# Tuning a nanobody against a Flavobacteriia RNA-binding protein

The starting design is a 123-residue nanobody whose three binding loops sit on a mostly helical surface of its target, an RNA-binding protein from Flavobacteriia. All structures and binding changes described here are computed, not measured.

Target: MTEALNDFKAQNKLQKGFARVDVETAWKEVMGNGIMTYTTQIKYSGTTLFISLSSSVLREELLYGRTKIMENLNKHLGSDMIEKLVLR

Starting nanobody: EVQLLESGGGEVQPGGSLRLSCAASGFRFRFAEMSWYRQAPGKQREWVSTIKPLGSTEYAESVKGRFTISRDNAKNTLYLQMSSLRAEDTAVYYCATDFYDFNSDTGKASDYWGQGTLVTVKP

The predicted pose of the binder on its target:
């Protein structure tokens, strides 16, 4: 029963609460374990993804690729769920 | 392109020591989590050790106290110091990482592996 209900919710994928979890999980899955070591907070609010990083060097390097990172996250998610990526 | 090139393998007597190196290029090594794996003849590949970008380390139980993983970010090089070697340590040793490539077709971190270096501990 639980597996069938989860499959139904995943198939519909438009549940707002499940969409937030999917976006927060996407950061880890797309960026990998190395960058996750420096990630201190992942927050998705509205259509904005906020990422807190503990390394200013890493933050500056990711800022140069911010648009590409957002495109890759949305590609992973299957839709344009993220309209703004904030690295802080 | 991502390249991982292992070296330092060879033949050694039981109780001996070897130091493996993995030269890395084509990615931001300092931000990568790096690992060693090994595969003995006829066996499945097994995890040996991992070192995180900030230096914390983890080891498989079978190698704790005998192997030391380390990294030199200035040289983009991963190391495995092996001591107290045993016949069961005989294997091909592989360097591995996951790496985020902005421009890959998938647009996400992918697993990368070296070609391996053979360590033979004589019976």
């Amino acid at each position: 029963m639980t597996e069938a209900l989860n499959d139904f919710k995943a198939q519909n994928k438009l549940q707002k609460g499940f969409a937030r979890v999917d976006v927060e999980t996407a950061w880890k899955e797309v960026m990998g374990n190395g960058i996750m070591t420096y990630t201190t907070q992942i927050k998705y609010s509205g259509t904005t993804l906020f990422i807190s990083l503990s390394s200013s060097v890493l933050r500056e390097e990711l800022l140069y690729g911010r648009t590409k990172i957002m495109e890759n996250l949305n590609k992973h998610l299957g839709s344009d769920m993220i309209e703004k990526l904030v690295l802080r | 392109e991502v390249q991982l090139l292992e070296s330092g393998g060879g033949e050694v007597q039981p109780g001996g020591s070897l130091r493996l190196s993995c030269a890395a290029s084509g990615f931001r090594f300092r931000f990568a989590e790096m690992s060693w794996y090994r595969q003995a003849p006829g066996k499945q590949r097994e995890w040996v050790s991992t070192i995180k970008p900030l230096g914390s380390t983890e080891y498989a139980e079978s190698v704790k106290g005998r192997f030391t993983i380390s990294r030199d970010n200035a040289k983009n090089t991963l190391y495995l110091q092996m001591s107290s070697l045993r016949a069961e340590d005989t294997a091909v040793y592989y360097c591995a990482t996951d790496f985020y490539d902005f421009n890959s077709d998938t647009g996400k971190a992918s697993d990368y592996w070296g070609q391996g270096t053979l360590v033979t501990v004589k019976p």

Numbering runs sequentially along each chain, not by an antibody scheme. In the binder's CDR1 loop, Arg28 forms a salt bridge with target Glu61, and Phe31 lies on a hydrophobic patch. CDR2 rests against target Thr37 and Tyr38. CDR3 combines nonpolar packing with hydrogen bonds to target Val30, Asn33 and Asn72.

Each round makes substitutions in the baseline, the best design so far, and is judged against it.

## CDR1 and its CDR3 partners

Round 1. Binder Phe31 packs against target Tyr38, Val57 and Leu58, Glu33 hydrogen-bonds to target Asn33, and the Gly107 backbone bonds to target Asn72. Would ordering F31I/E33N/G107Y give me a better predicted binder?

Prediction: No, a worse binder, with no reliable placement on the target. Isoleucine may cover the patch less well, asparagine has less reach than glutamate, and tyrosine may crowd the loop. Their effects cannot be separated.

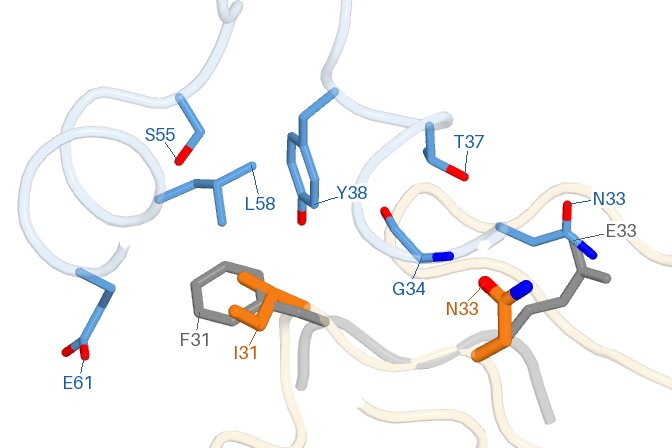
F31I/E33N near target Asn33, Tyr38 and Leu58, with old side chains gray, new ones orange and target residues blue. Throughout, dashed lines are the polar contacts of just the one model drawn; the description keeps to bonds found in a majority of the models.

Round 2. Binder Phe31 covers the hydrophobic patch, while Tyr100 lies against target Val30, Met31 and Ile69 and hydrogen-bonds to Asn72. How does F31W/Y100R rate?

Prediction: Harmful, most likely. The pose becomes uncertain. Tryptophan may be too bulky, and arginine would bring a charge to a largely nonpolar surface.

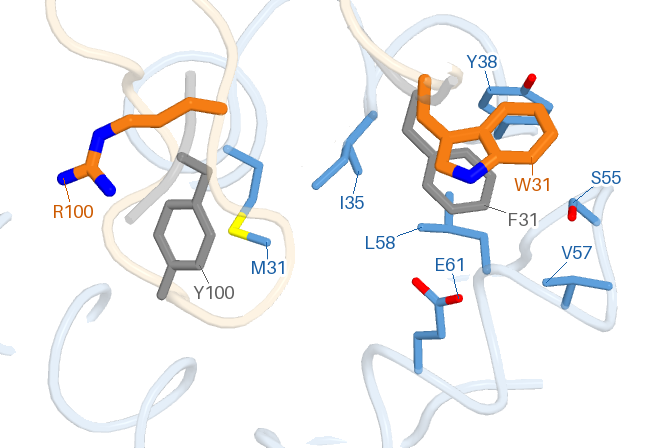
F31W/Y100R overlaid on the baseline pose, near target Met31, Tyr38, Val57 and Leu58.

Round 3. Binder Asp105 only grazes target Lys75, whereas Phe31 meets target Tyr38, Val57 and Leu58. Can I order F31Q/D105E without expecting to lose binding?

Prediction: No, binding likely drops. No dependable pose emerges. Polar glutamine on the hydrophobic patch seems a likelier cause than the conservative change at the edge.

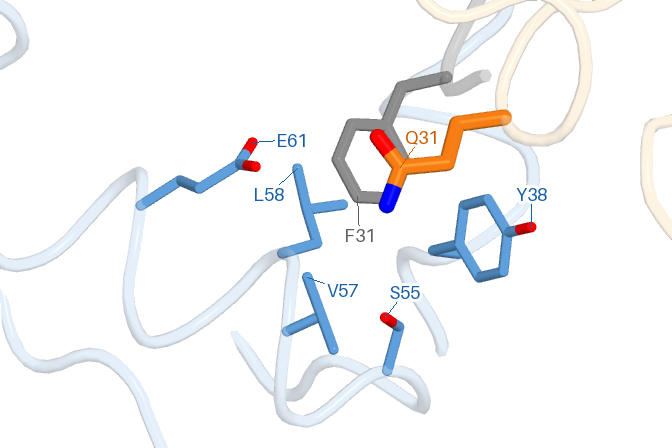
F31Q beside target Tyr38, Val57 and Leu58.

Round 4. Binder Glu33 touches and hydrogen-bonds to target Asn33. Binder Phe102 lies against target Leu62, Gly65 and Ile69, with its backbone bonded to Asn72. Could you say whether E33Q/F102P is a favourable change?

Prediction: Yes, favourable, and it becomes the baseline. Gln33 still touches target Asn33 but loses the hydrogen bond, while binder Asp98 gains packing and a further hydrogen bond there. Pro102 keeps only the backbone bond. Proline may stiffen the loop usefully, and removing a negative charge may help Asp98 settle, but neither substitution can be credited alone.

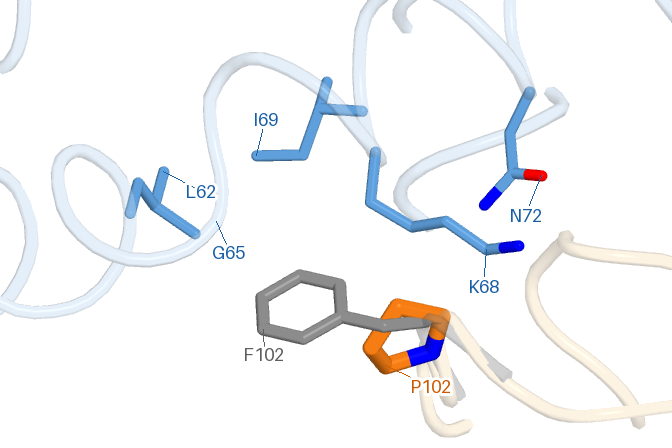
F102P beside target Leu62, Gly65, Ile69 and Asn72.

## Around target Asn33

Round 5. Binder Gln33 and Asp98 both meet target Asn33, the aspartate through hydrogen bonds, and Lys108 rests on target Val30. True or false: Q33S/D98T/K108M is expected to favour binding?

Prediction: False; it would strongly disfavour binding. The model cannot place this variant reliably. Serine and threonine may fail to reproduce the contacts around target Asn33, though methionine could also contribute.

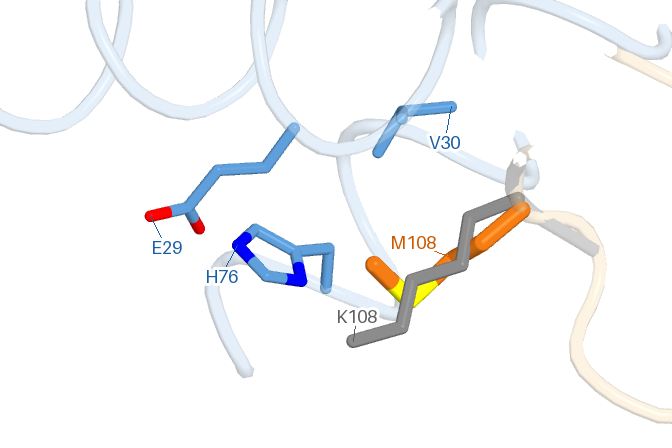
K108M near target Glu29, Val30 and His76.

Round 6. Binder Asp98 bonds to the backbone and side chain of target Asn33, and the Pro102 backbone bonds to target Asn72. Would ordering D98Y/P102G improve on the baseline?

Prediction: No, a far worse binder, without a trustworthy pose. Tyrosine probably cannot match aspartate's compact bonding geometry, and glycine may loosen CDR3.

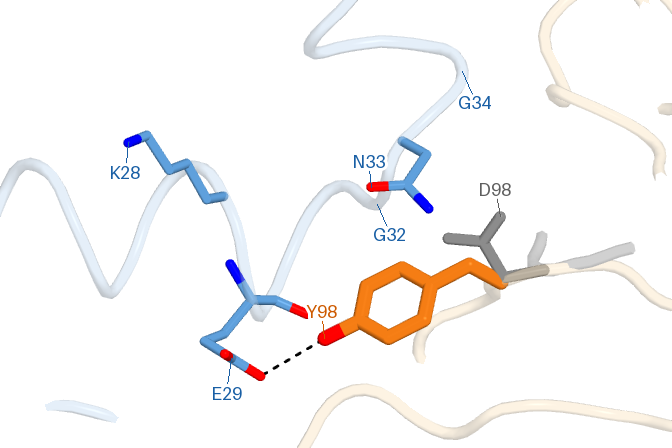
D98Y near target Gly32, Asn33 and Gly34.

## Around target Thr37 and Tyr38

Round 7. Binder Leu54 leans on target Thr37 and Tyr38, while Gly107 bonds through its backbone to target Asn72. How does L54F/G107S rate?

Prediction: Very harmful, most likely. The contacts cannot be read with confidence. A rigid ring may fit poorly at position 54, or CDR3 may need a backbone shape that glycine adopts more easily.

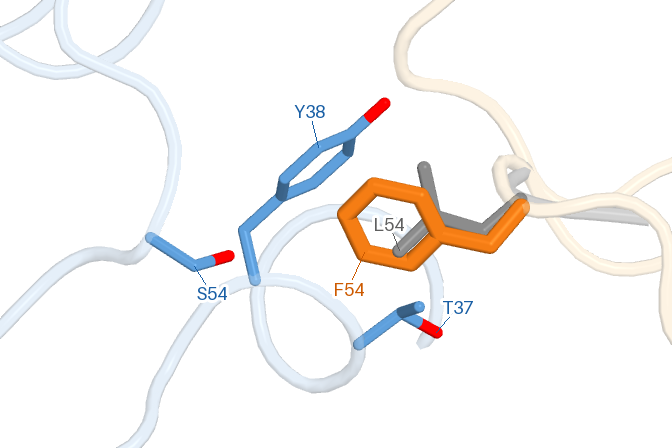
L54F beside target Thr37, Tyr38 and Ser54.

Round 8. Binder Leu54 contacts target Thr37 and Tyr38, and Pro102 has its backbone bond to target Asn72. Can I order L54E/P102F and expect to keep binding?

Prediction: No, binding likely drops sharply. Glu54 merely brushes target Thr37. The restored Phe102 keeps the backbone bond and packs against target Gly65, Lys68 and Ile69, and binder Lys108 reaches target His76. These gains apparently cannot offset losing the CDR2 packing, proline's rigidity, or both.

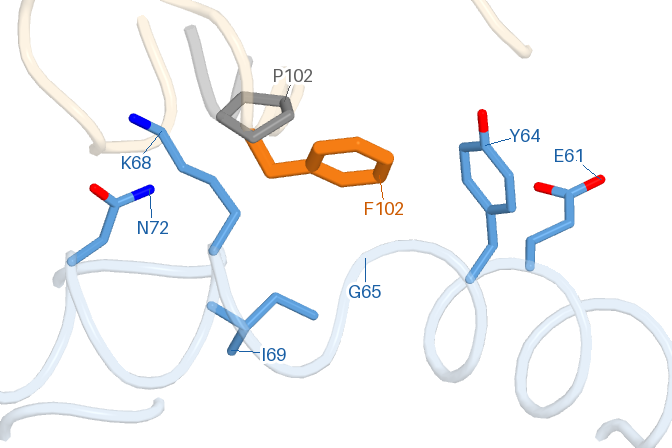
P102F beside target Gly65, Lys68, Ile69 and Asn72.

Round 9. Binder Gln33 touches target Asn33, and Pro53 sits against target Gly34, Thr37 and Tyr38. Could you tell me whether Q33M/P53L is favourable?

Prediction: No, unfavourable. Met33 touches target Asn33 and Gly34, Leu53 packs against target Tyr38, and the backbones of binder residues 53 and 54 bond to that tyrosine. Binder Lys52 gains packing on target Thr37 as Leu54 loses it, and Phe31 trades target Tyr38 and Leu58 for Glu61. Disturbing the hydrophobic patch plausibly costs more than the new bonds return.

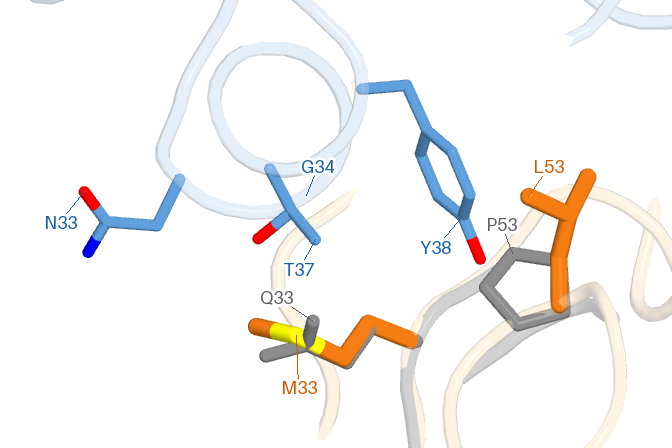
Q33M/P53L near target Asn33, Gly34, Thr37 and Tyr38, with the old binder overlaid on the new pose.

## Nonpolar contacts across the loops

Round 10. Binder Phe31 and Pro53 both contact target Tyr38, while Tyr100 spans target Val30, Met31, Ile69 and Asn72. True or false: F31M/P53H/Y100V is expected to favour binding?

Prediction: False; binding would suffer greatly. No convincing pose is found. Losing both aromatic rings probably thins the packing, and valine cannot supply tyrosine's side-chain hydrogen bond. Histidine's share is unknown.

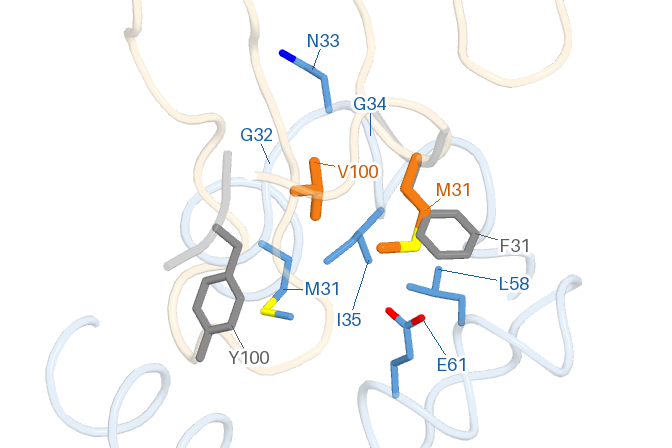
F31M/Y100V overlaid on the baseline pose, near target Met31, Leu58 and Glu61.

Round 11. Binder Leu54 rests on target Thr37 and Tyr38, and Lys108 on target Val30. Would ordering L54F/K108V give me a better design?

Prediction: No, a much worse binder, of uncertain placement. Phenylalanine at 54 is again suspect, though not tested alone. Short, branched valine may also miss a surface that lysine's long chain reaches.

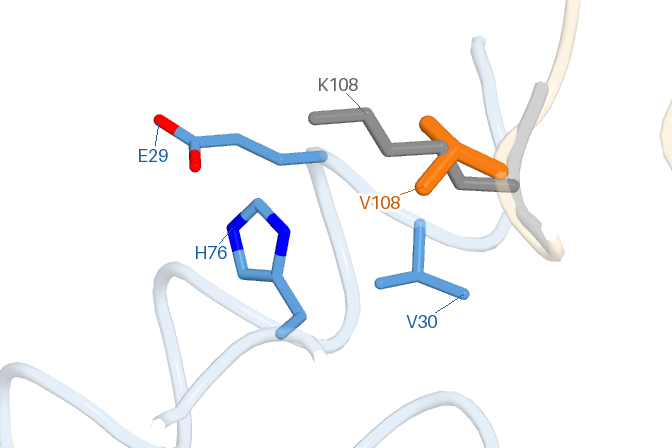
K108V near target Glu29, Val30 and His76.

Round 12. Binder Pro53 meets target Gly34, Thr37 and Tyr38, and the Pro102 backbone bonds to target Asn72. How does P53Y/P102Y rate?

Prediction: Very harmful, most likely. The model settles on no firm arrangement. Replacing compact prolines with large rings could both reshape the loops and crowd the interface.

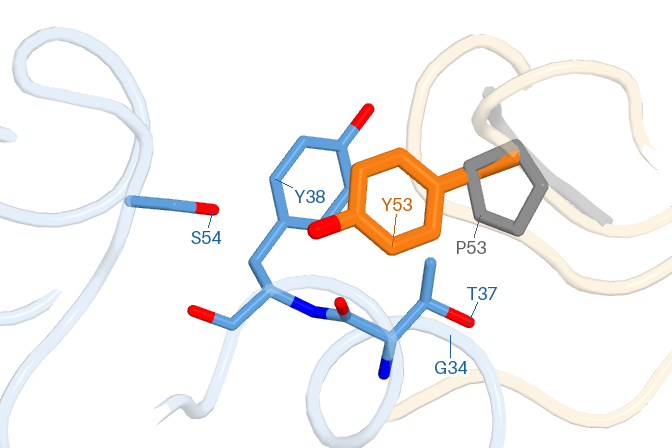
P53Y overlaid on the baseline pose, near target Gly34, Thr37 and Tyr38.

## Hydrogen bonds and their surroundings

Round 13. Binder Arg30 lightly touches target Tyr38 and Val57, while Asp98 bonds to target Asn33. Can I order R30W/D98Y without a predicted loss of binding?

Prediction: No, binding likely falls steeply, and the pose is unreliable. D98Y recurs from round 6 with a different partner, which points to the lost aspartate without clearing tryptophan.

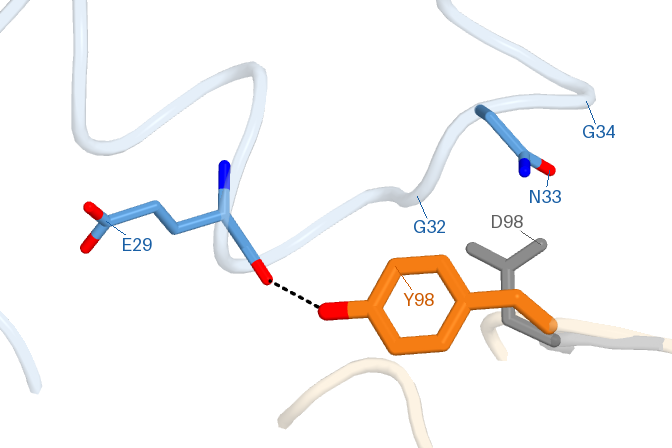
D98Y near target Glu29, Gly32 and Asn33.

Round 14. The backbones of binder Pro102 and Gly107 bond to target Asn72, and Lys108 contacts target Val30. Could you say whether P102N/G107L/K108L is favourable?

Prediction: No, strongly unfavourable, with no clear pose. Backbone bonds depend on loop shape, which replacing both proline and glycine may alter.

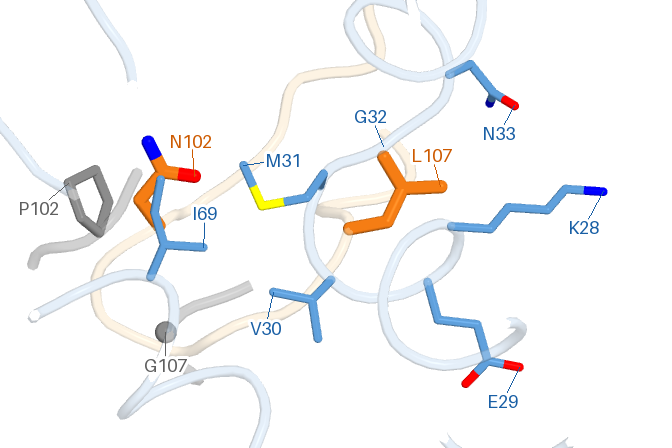
P102N/G107L overlaid on the baseline pose, near target Val30, Met31 and Ile69.

Round 15. Binder Asp98 bonds to target Asn33, while Tyr100 bonds to target Asn72 and covers nearby nonpolar residues. True or false: D98E/Y100N is expected to favour binding?

Prediction: False; it would greatly weaken binding. The interface is left unresolved. Glutamate keeps the charge but may overshoot, and asparagine lacks tyrosine's reach and packing surface.

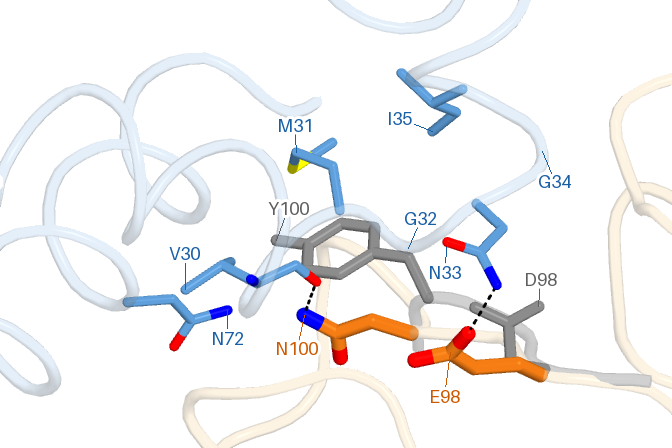
D98E/Y100N near target Val30, Met31, Asn33 and Asn72.

Round 16. Binder Lys52 skims target Thr37, while Pro53 and Leu54 both pack against target Thr37 and Tyr38. Would ordering K52N/P53G/L54K improve on the baseline?

Prediction: Yes, a better binder, which becomes the baseline. Asn52 packs against target Thr37, and the Gly53 backbone hydrogen-bonds to target Tyr38. Binder Lys54 retains leucine's contacts and adds a hydrogen bond to target Ser54. Glycine may let the loop adjust while lysine supplies a nonpolar stem and a polar tip, but the gain belongs to the set.

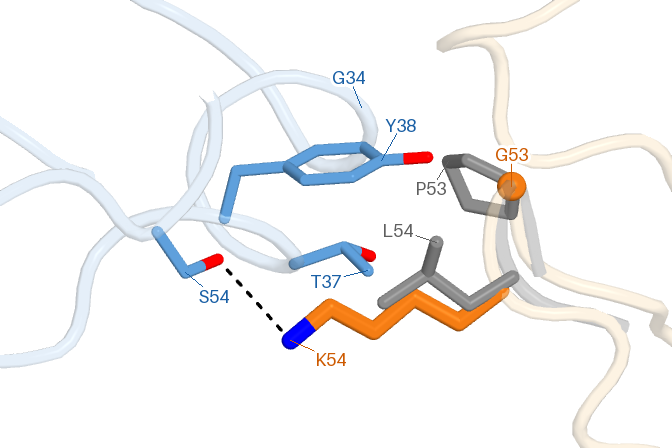
P53G/L54K beside target Thr37, Tyr38 and Ser54.

## The whole interface

The best design carries E33Q/F102P from round 4 and K52N/P53G/L54K from round 16. It is predicted to bind far better than the start, with moderate confidence in the modelled interface.

Final nanobody: EVQLLESGGGEVQPGGSLRLSCAASGFRFRFAQMSWYRQAPGKQREWVSTINGKGSTEYAESVKGRFTISRDNAKNTLYLQMSSLRAEDTAVYYCATDFYDPNSDTGKASDYWGQGTLVTVKP

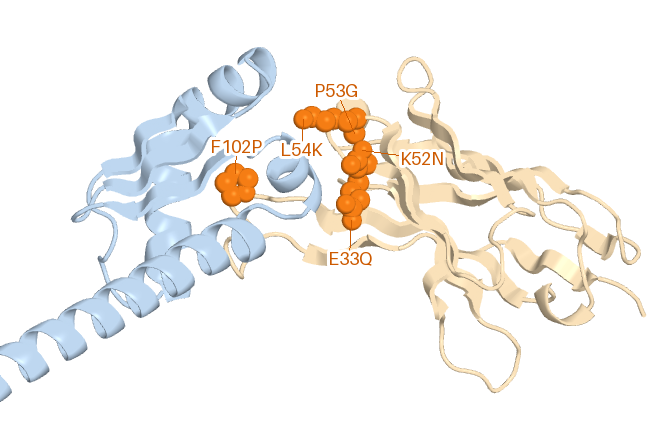
The final complex, with the target pale blue, the binder pale orange and side chains that differ from the start as orange spheres.

The predictions favour two aromatic anchors on the binder: Phe31 on target Tyr38, Val57 and Leu58, and Tyr100 on target Val30, Met31 and Ile69, bonded to Asn72. They also favour a short acidic side chain, Asp98, at target Asn33, with neutral Gln33 alongside. Binder Arg28 keeps its salt bridge and Ala109 its backbone bond to target Val30, though neither is varied.

Loop shape appears to matter too. In CDR3, the predictions favour Pro102 and Gly107 presenting their backbones to target Asn72, with the long Lys108 on target Val30. In CDR2, they favour compact Asn52 and Gly53, followed by a side chain such as Lys54 that can both pack and hydrogen-bond.

Because every round combines substitutions, these preferences are inferences. The predictions argue against replacing the aromatic anchors or Asp98, adding bulk at binder positions 53 or 107, putting phenylalanine or glutamate at 54, and gaining new contacts at the expense of Phe31's hydrophobic patch.